Client: The target is the energy transducer TonB from Paracoccaceae: MGSASTDAMSSVIELRAHMRPDGGVERVEMLSANGPSEAGNRTAYETARRAVMRCAQNGALPADKYEQWQQIDMTFDYNAMRLR

The starting design is this nanobody: QVQLVESGGGLVQAGGSLRLSCAASGSSVRDNNMGWYRQAPGKERELVAAIFLFGLIFYADSVKGRFTISRDNAKNTVYLQMNSLKPEDTAVYYCNFRKDTSGRNIGDGEEYWGKGTPVTVSS

Co-folded model of the target and the binder:
Amino acid sequence: MGSASTDAMSSVIELRAHMRPDGGVERVEMLSANGPSEAGNRTAYETARRAVMRCAQNGALPADKYEQWQQIDMTFDYNAMRLR
Amino acid sequence: QVQLVESGGGLVQAGGSLRLSCAASGSSVRDNNMGWYRQAPGKERELVAAIFLFGLIFYADSVKGRFTISRDNAKNTVYLQMNSLKPEDTAVYYCNFRKDTSGRNIGDGEEYWGKGTPVTVSS
């Protein structure tokens, strides 16, 4: 068993958000994960999925061209979120 | 009042590199969504790269692997590192700032734009 706290923090997750016409999120799909453990990757994915939902609810995601933005691919890097 | 000042554009040969900077004042880049758009003559403005809250990053397919968006919170600045530039990257590049809202309506965030920095890539 590795350190659970550091495994998730090392993950980079690629995501696909499937958008509804109103700009909300229908679902979020994990495309890839590169962390050191499956448990860490799953934890990072759940954090990333919640981040996508929060950004959509706050109007941050591009909604003005739905025909071009039905699917939005994003990267979640836990270290990119932290202060540097 | 949020103000955005882009810099770093110019003329560069294909295959070259440029780093664009967007210095923000009036609000923190750390707590808000920041992005780079570009507009070529006769075309619509398109989102090129964004750094959203919570560590989410977006790149348009046309720039993946070549462009990198980053943030320096101490300087309150967002960067776009553009490598392996192509003539089709020629455009005016605009920094965009969208405030996080309390989520009352989807798409309800306040938006701010810089004046733009022109980039020309010659073949």

Consultant: Every structure here, and every gain, loss or tie, is calculated rather than measured.

Client: Numbering each chain sequentially, what happens with tryptophan in place of the binder's Phe54, which rests against the target's Ala51, Arg54 and Cys55?

Consultant: Predicted binding is far weaker, and no reliable complex emerges. The larger ring may not fit with the surrounding CDR2 loop as it stands.

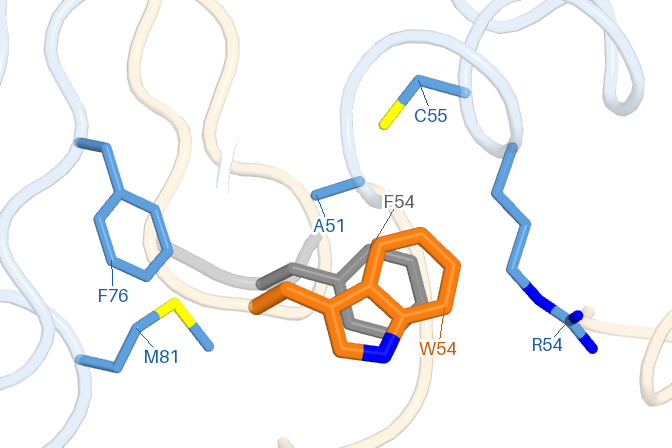
Tryptophan in place of Phe54 near the target's Ala51, Arg54 and Cys55, with the old side chain gray, the new one orange and target residues blue. Each close-up shows one of several predicted models, with close polar atoms joined by dashes; the text follows the consensus of the predictions, so the two can differ.

Client: And isoleucine in place of Phe58, which lies against the target's Trp69 and Ile72?

Consultant: That candidate ranks far worse, with no dependable placement. In this setting, the smaller side chain may leave the hydrophobic patch poorly covered.

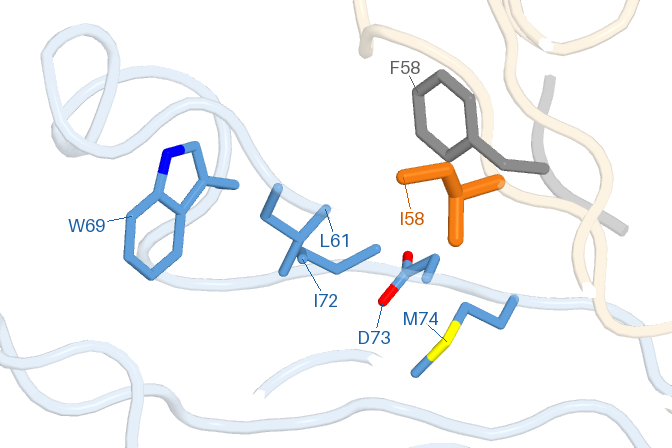
Isoleucine in place of Phe58, by the target's Trp69 and Ile72.

Client: Take methionine in place of Leu56, histidine in place of Ile106 and leucine in place of Gly107. Leu56 sits among the target's Ala51, Val52, Cys55, Met74 and Phe76, Ile106 meets its Gly23, and Gly107 grazes its Gly59.

Consultant: Predicted affinity falls sharply, and the binding geometry is uncertain. Disturbing leucine's hydrophobic pocket is plausible, but any of the three edits could be responsible.

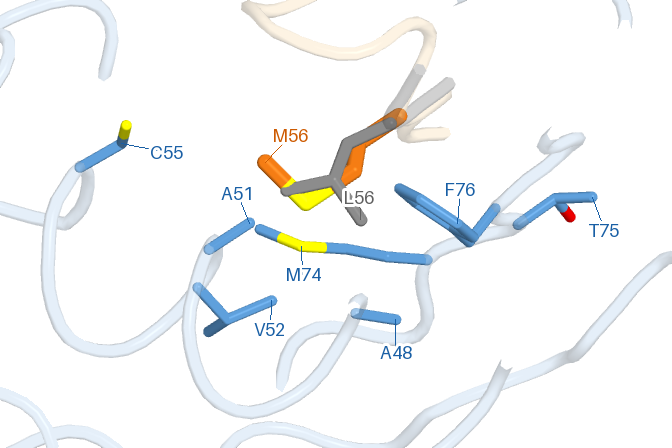
Methionine in place of Leu56, among the target's Ala51, Val52, Met74 and Phe76.

Client: What about glutamine in place of Phe52, whose ring touches the target's Leu61 and Met74?

Consultant: It is a much poorer predicted binder, without a trustworthy pose. A polar amide probably suits those greasy neighbours badly.

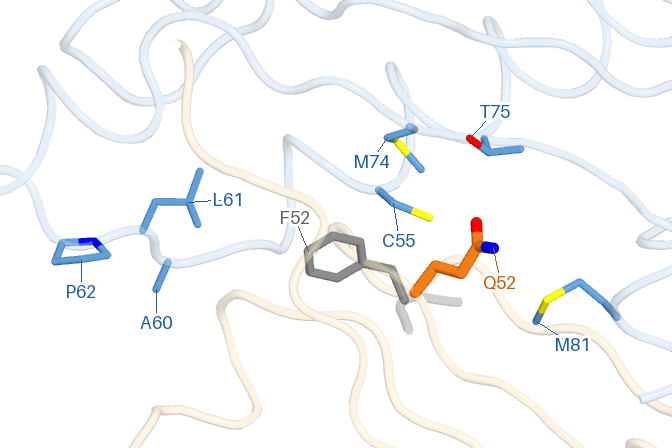
Glutamine in place of Phe52, near the target's Leu61 and Met74.

Client: Suppose we combine tryptophan in place of Phe54, histidine in place of Gly55 and isoleucine in place of Phe58. The rings have the contacts already described, and Gly55 makes a backbone hydrogen bond with the target's Asp77.

Consultant: This ranks better and becomes the best design so far, with all three edits kept. Trp54 lies against the target's Arg50, Ala51 and Met81, His55 against its Ala80 and Met81, and Ile58 against its Pro62, Ile72 and Met74. The binder's Phe52 leaves the target's Met74 and reaches its Cys55. Two of these edits do badly alone, so their effects appear to depend on each other or on the histidine.

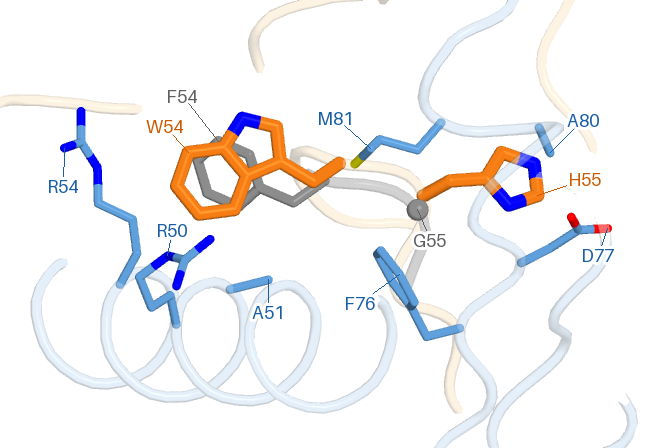
Tryptophan in place of Phe54 and histidine in place of Gly55, near the target's Arg50, Ala51, Ala80 and Met81.

Client: From there, how does tyrosine in place of Phe52 fare? That ring now touches the target's Cys55, Ala60 and Leu61.

Consultant: It is inferior by the score. Tyrosine hydrogen-bonds to the backbone of the target's Ala60, but the binder shifts, and its His55 loses the target's Ala80 and Met81. Accommodating the hydroxyl seems to cost more than the bond returns.

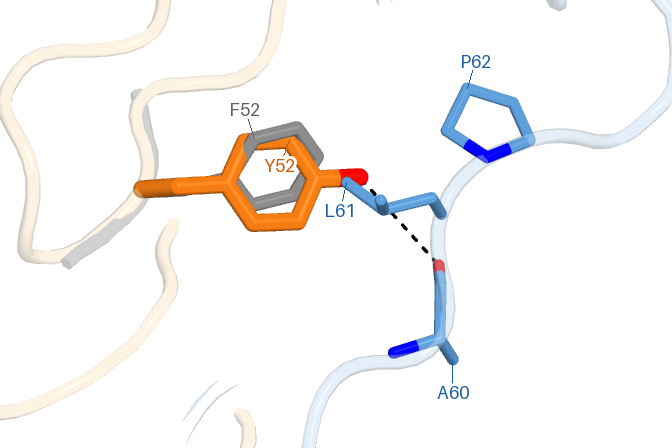
Tyrosine in place of Phe52 by the target's Ala60 and Leu61, with the old binder overlaid on the new pose.

Client: Consider valine in place of Arg30, valine in place of Leu56 and arginine in place of Gly107. Arg30 touches the target's like-charged Arg84, Leu56 its Ala51, Val52 and Met74, and Gly107 skims its Gln57 to Gly59.

Consultant: Predicted binding is much weaker, and no convincing complex forms. Any relief of charge repulsion may be outweighed by an underfilled pocket at 56 or crowding at 107; the edits cannot be separated.

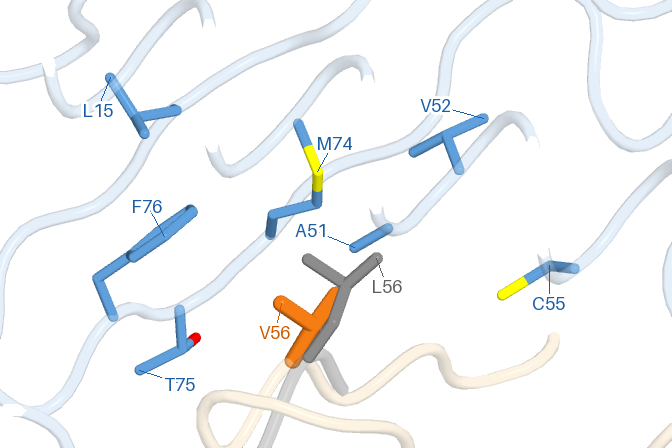
Valine in place of Leu56, among the target's Ala51, Val52 and Met74.

Client: What of glutamate in place of Leu53, arginine in place of Ile58 and asparagine in place of Arg98? Leu53 leans on the target's Arg54, and Ile58 on its Pro62, Ile72 and Met74. Arg98 lies along its Gly59 and Ala60, hydrogen-bonding to the glycine's backbone.

Consultant: The candidate ranks far worse and cannot be placed reliably. Putting charges at nonpolar contacts could be costly, as could shortening Arg98.

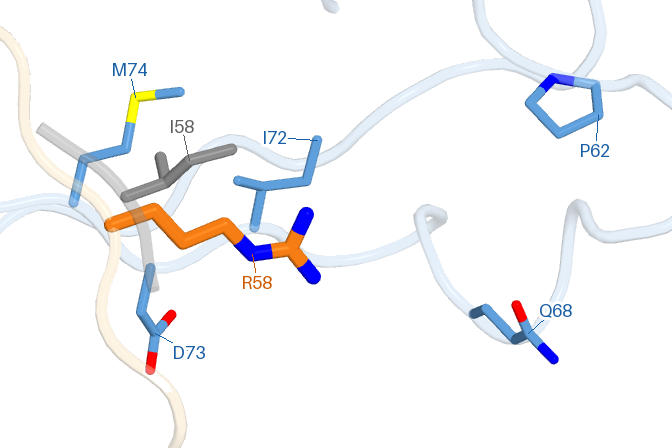
Arginine in place of Ile58, near the target's Pro62, Ile72 and Met74.

Client: And leucine in place of Phe52, the ring against the target's Cys55, Ala60 and Leu61?

Consultant: Predicted affinity rises greatly, making this the best design so far. Leu52 itself touches only the target's Cys55, but the binder's Leu47 regains the target's Trp69, Trp54 reaches its Thr47, and Leu56 regains its Phe76. A smaller hydrophobic residue probably lets the neighbours settle more closely.

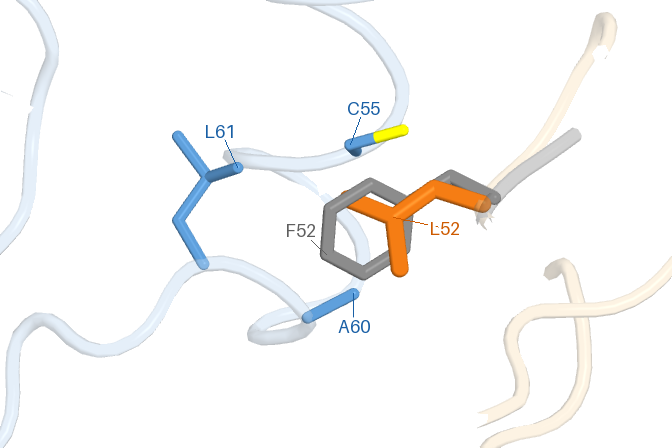
Leucine in place of Phe52, by the target's Cys55, Ala60 and Leu61.

Client: Take isoleucine in place of Trp54, glycine in place of His55 and histidine in place of Ile57. Trp54 covers the target's Thr47, Arg50, Ala51 and Met81, His55 its Ala80 and Met81, and Ile57 pairs backbone to backbone with its Thr75.

Consultant: The result is a far poorer predicted binder with no credible pose. Removing both rings probably sacrifices much packing, though the edit at 57 may contribute.

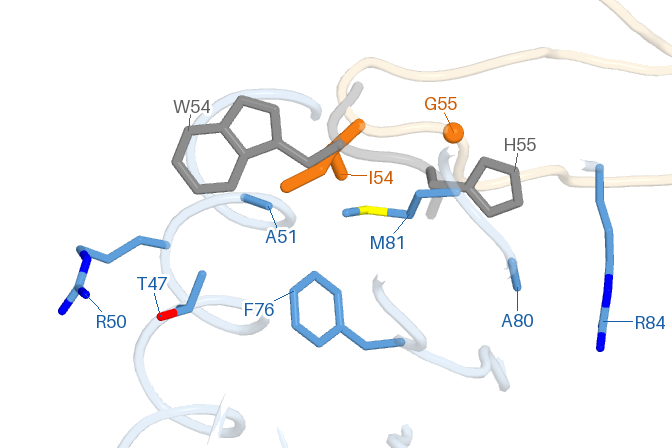
Isoleucine in place of Trp54 and glycine in place of His55, near the target's Arg50, Ala51, Ala80 and Met81.

Client: How about lysine in place of Ser102, in CDR3, which only brushes the target's Arg54?

Consultant: Predicted binding is essentially unchanged, so serine stays. Lysine also just brushes that arginine, suggesting a peripheral position. A new hydrogen bond from the binder's Asn33 to the target's Asn58 brings no evident gain.

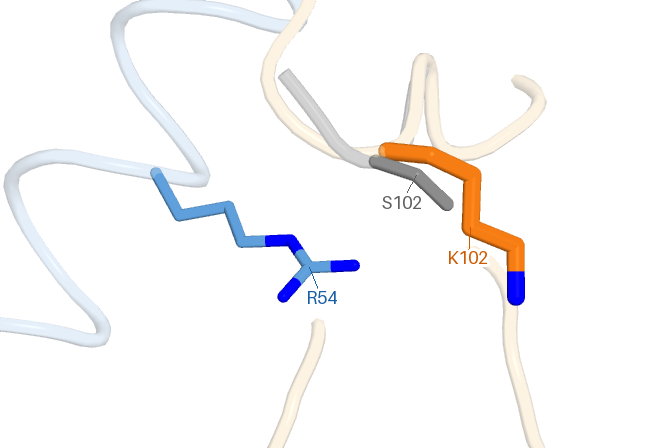
Lysine in place of Ser102, near the target's Arg54.

Client: And threonine in place of Lys99, which has only glancing contact with the target's Asn58?

Consultant: The two rank about level, and lysine is retained. Threonine makes the same marginal contact, so this side chain probably contributes little.

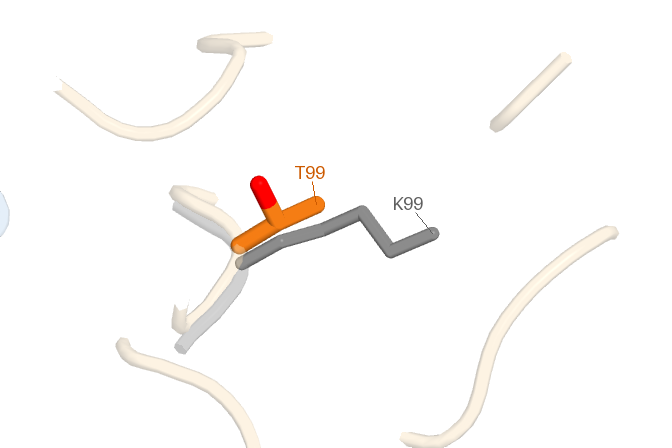
Threonine in place of Lys99, with no target residue close enough to draw.

Client: What does isoleucine in place of Leu53 do? The leucine rests on the target's Arg54 and Cys55.

Consultant: It is superior by the score and becomes the best design so far. Isoleucine keeps those partners, while the binder's Arg98 gains a hydrogen bond to the backbone of the target's Asn58, and Asp100 meets the target's Arg54. The binder's Leu56 loses the target's Phe76. Branching nearer the backbone may help CDR3 seat itself.

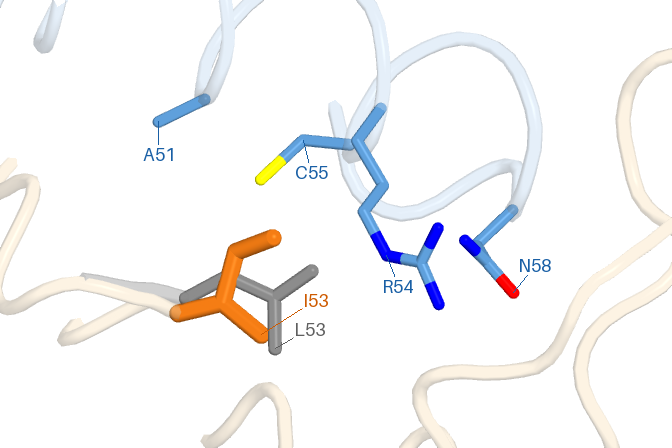
Isoleucine in place of Leu53, beside the target's Arg54 and Cys55.

Client: And the same exchange nearby, isoleucine in place of Leu56, which nestles among the target's Ala51, Val52 and Met74?

Consultant: Predicted affinity falls steeply, with no reliable pose. Size and hydrophobicity are preserved, so this pocket probably selects for leucine's shape.

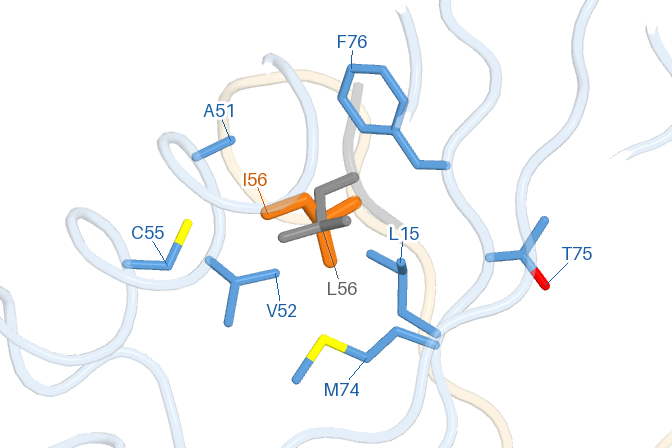
Isoleucine in place of Leu56, among the target's Ala51, Val52 and Met74.

Client: What about phenylalanine in place of Trp54, which now spans the target's Thr47, Arg50, Ala51, Met81 and Arg84?

Consultant: That ranks worse, so tryptophan stays. Phenylalanine holds only the target's Ala51 and Met81, and the contacts just gained by the binder's Arg98 and Asp100 disappear. In this remodelled loop, unlike the original, the broader ring appears to fit better.

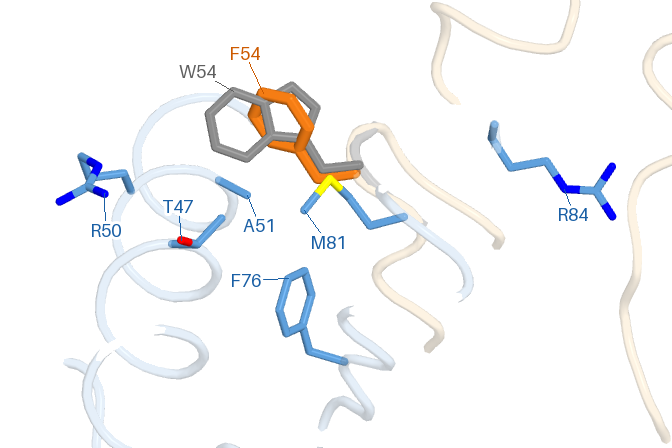
Phenylalanine in place of Trp54, near the target's Thr47, Arg50, Ala51, Met81 and Arg84.

Client: Consider phenylalanine in place of Leu56, histidine in place of Ile58 and leucine in place of Gly107. Leu56 occupies the same pocket, Ile58 touches the target's Trp69, Ile72 and Met74, and Gly107 shares a backbone hydrogen bond with its Gln57.

Consultant: It is far inferior by the score, and its placement is uncertain. Crowding at 56, polarity at 58 or lost backbone freedom at 107 could each explain that.

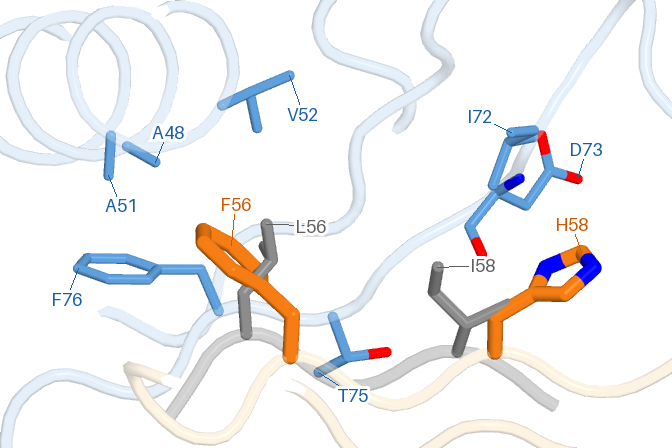
Phenylalanine in place of Leu56 and histidine in place of Ile58, near the target's Ala51, Val52 and Ile72.

Client: And phenylalanine in place of Leu52, which touches the target's Cys55?

Consultant: Predicted binding is much weaker, so leucine stays. The ring adds the target's Ala60 and Leu61, but the binder's Ile58 loses the target's Trp69, Arg30 loses its Arg84, and Arg98 loses the bond to its Asn58. Extra contact at one position seems to come at the expense of the wider fit.

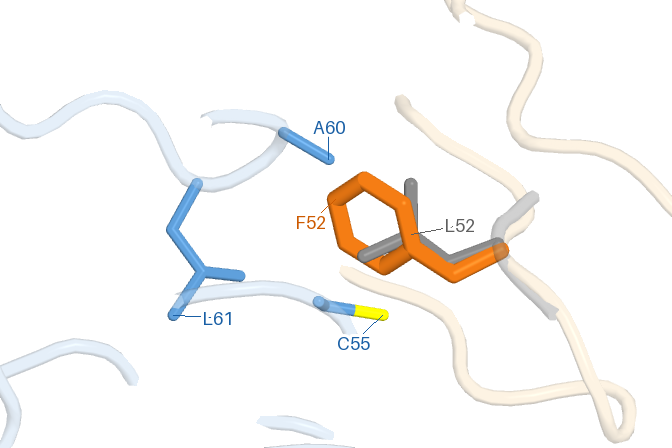
Phenylalanine in place of Leu52, by the target's Cys55, Ala60 and Leu61.

Client: Which design is best overall?

Consultant: The one carrying Leu52, Ile53, Trp54, His55 and Ile58, all in CDR2. It is a far better predicted binder than the start, with a confidently modelled interface: QVQLVESGGGLVQAGGSLRLSCAASGSSVRDNNMGWYRQAPGKERELVAAILIWHLIIYADSVKGRFTISRDNAKNTVYLQMNSLKPEDTAVYYCNFRKDTSGRNIGDGEEYWGKGTPVTVSS

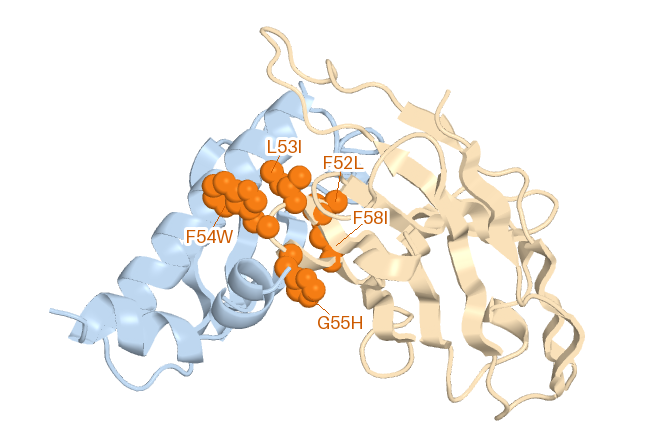
The final complex, with the target pale blue, the binder pale orange and side chains that differ from the start as orange spheres.

Client: So what does this target want from a binder?

Consultant: The predictions favor a closely fitted, largely hydrophobic CDR2. They prefer leucine at 52 against the target's Cys55, isoleucine at 53 against its Arg54 and Cys55, and leucine at 56 among its Ala51, Val52 and Met74. Trp54 and His55 around the target's Met81, and Ile58 by its Trp69, Ile72 and Met74, are favored as a set. The binder's Ile57 pairs its backbone with the target's Thr75.

Polar contacts surround this core in the model, though none is tested alone. The binder's Arg98, Thr101 and Gly107 hydrogen-bond along the target's Gln57 to Gly59, while Asp100 and Glu44 form salt bridges with the target's Arg54 and Lys65, respectively. Binder positions 99 and 102 tolerate the edits tried.

The predictions disfavor aromatic or polar residues at 52, isoleucine at 56, and shrinking Trp54 once the loop is remodelled. Other replacements at 56, polar residues at 58 and bulk at 107 also look risky, but appear only in combined edits.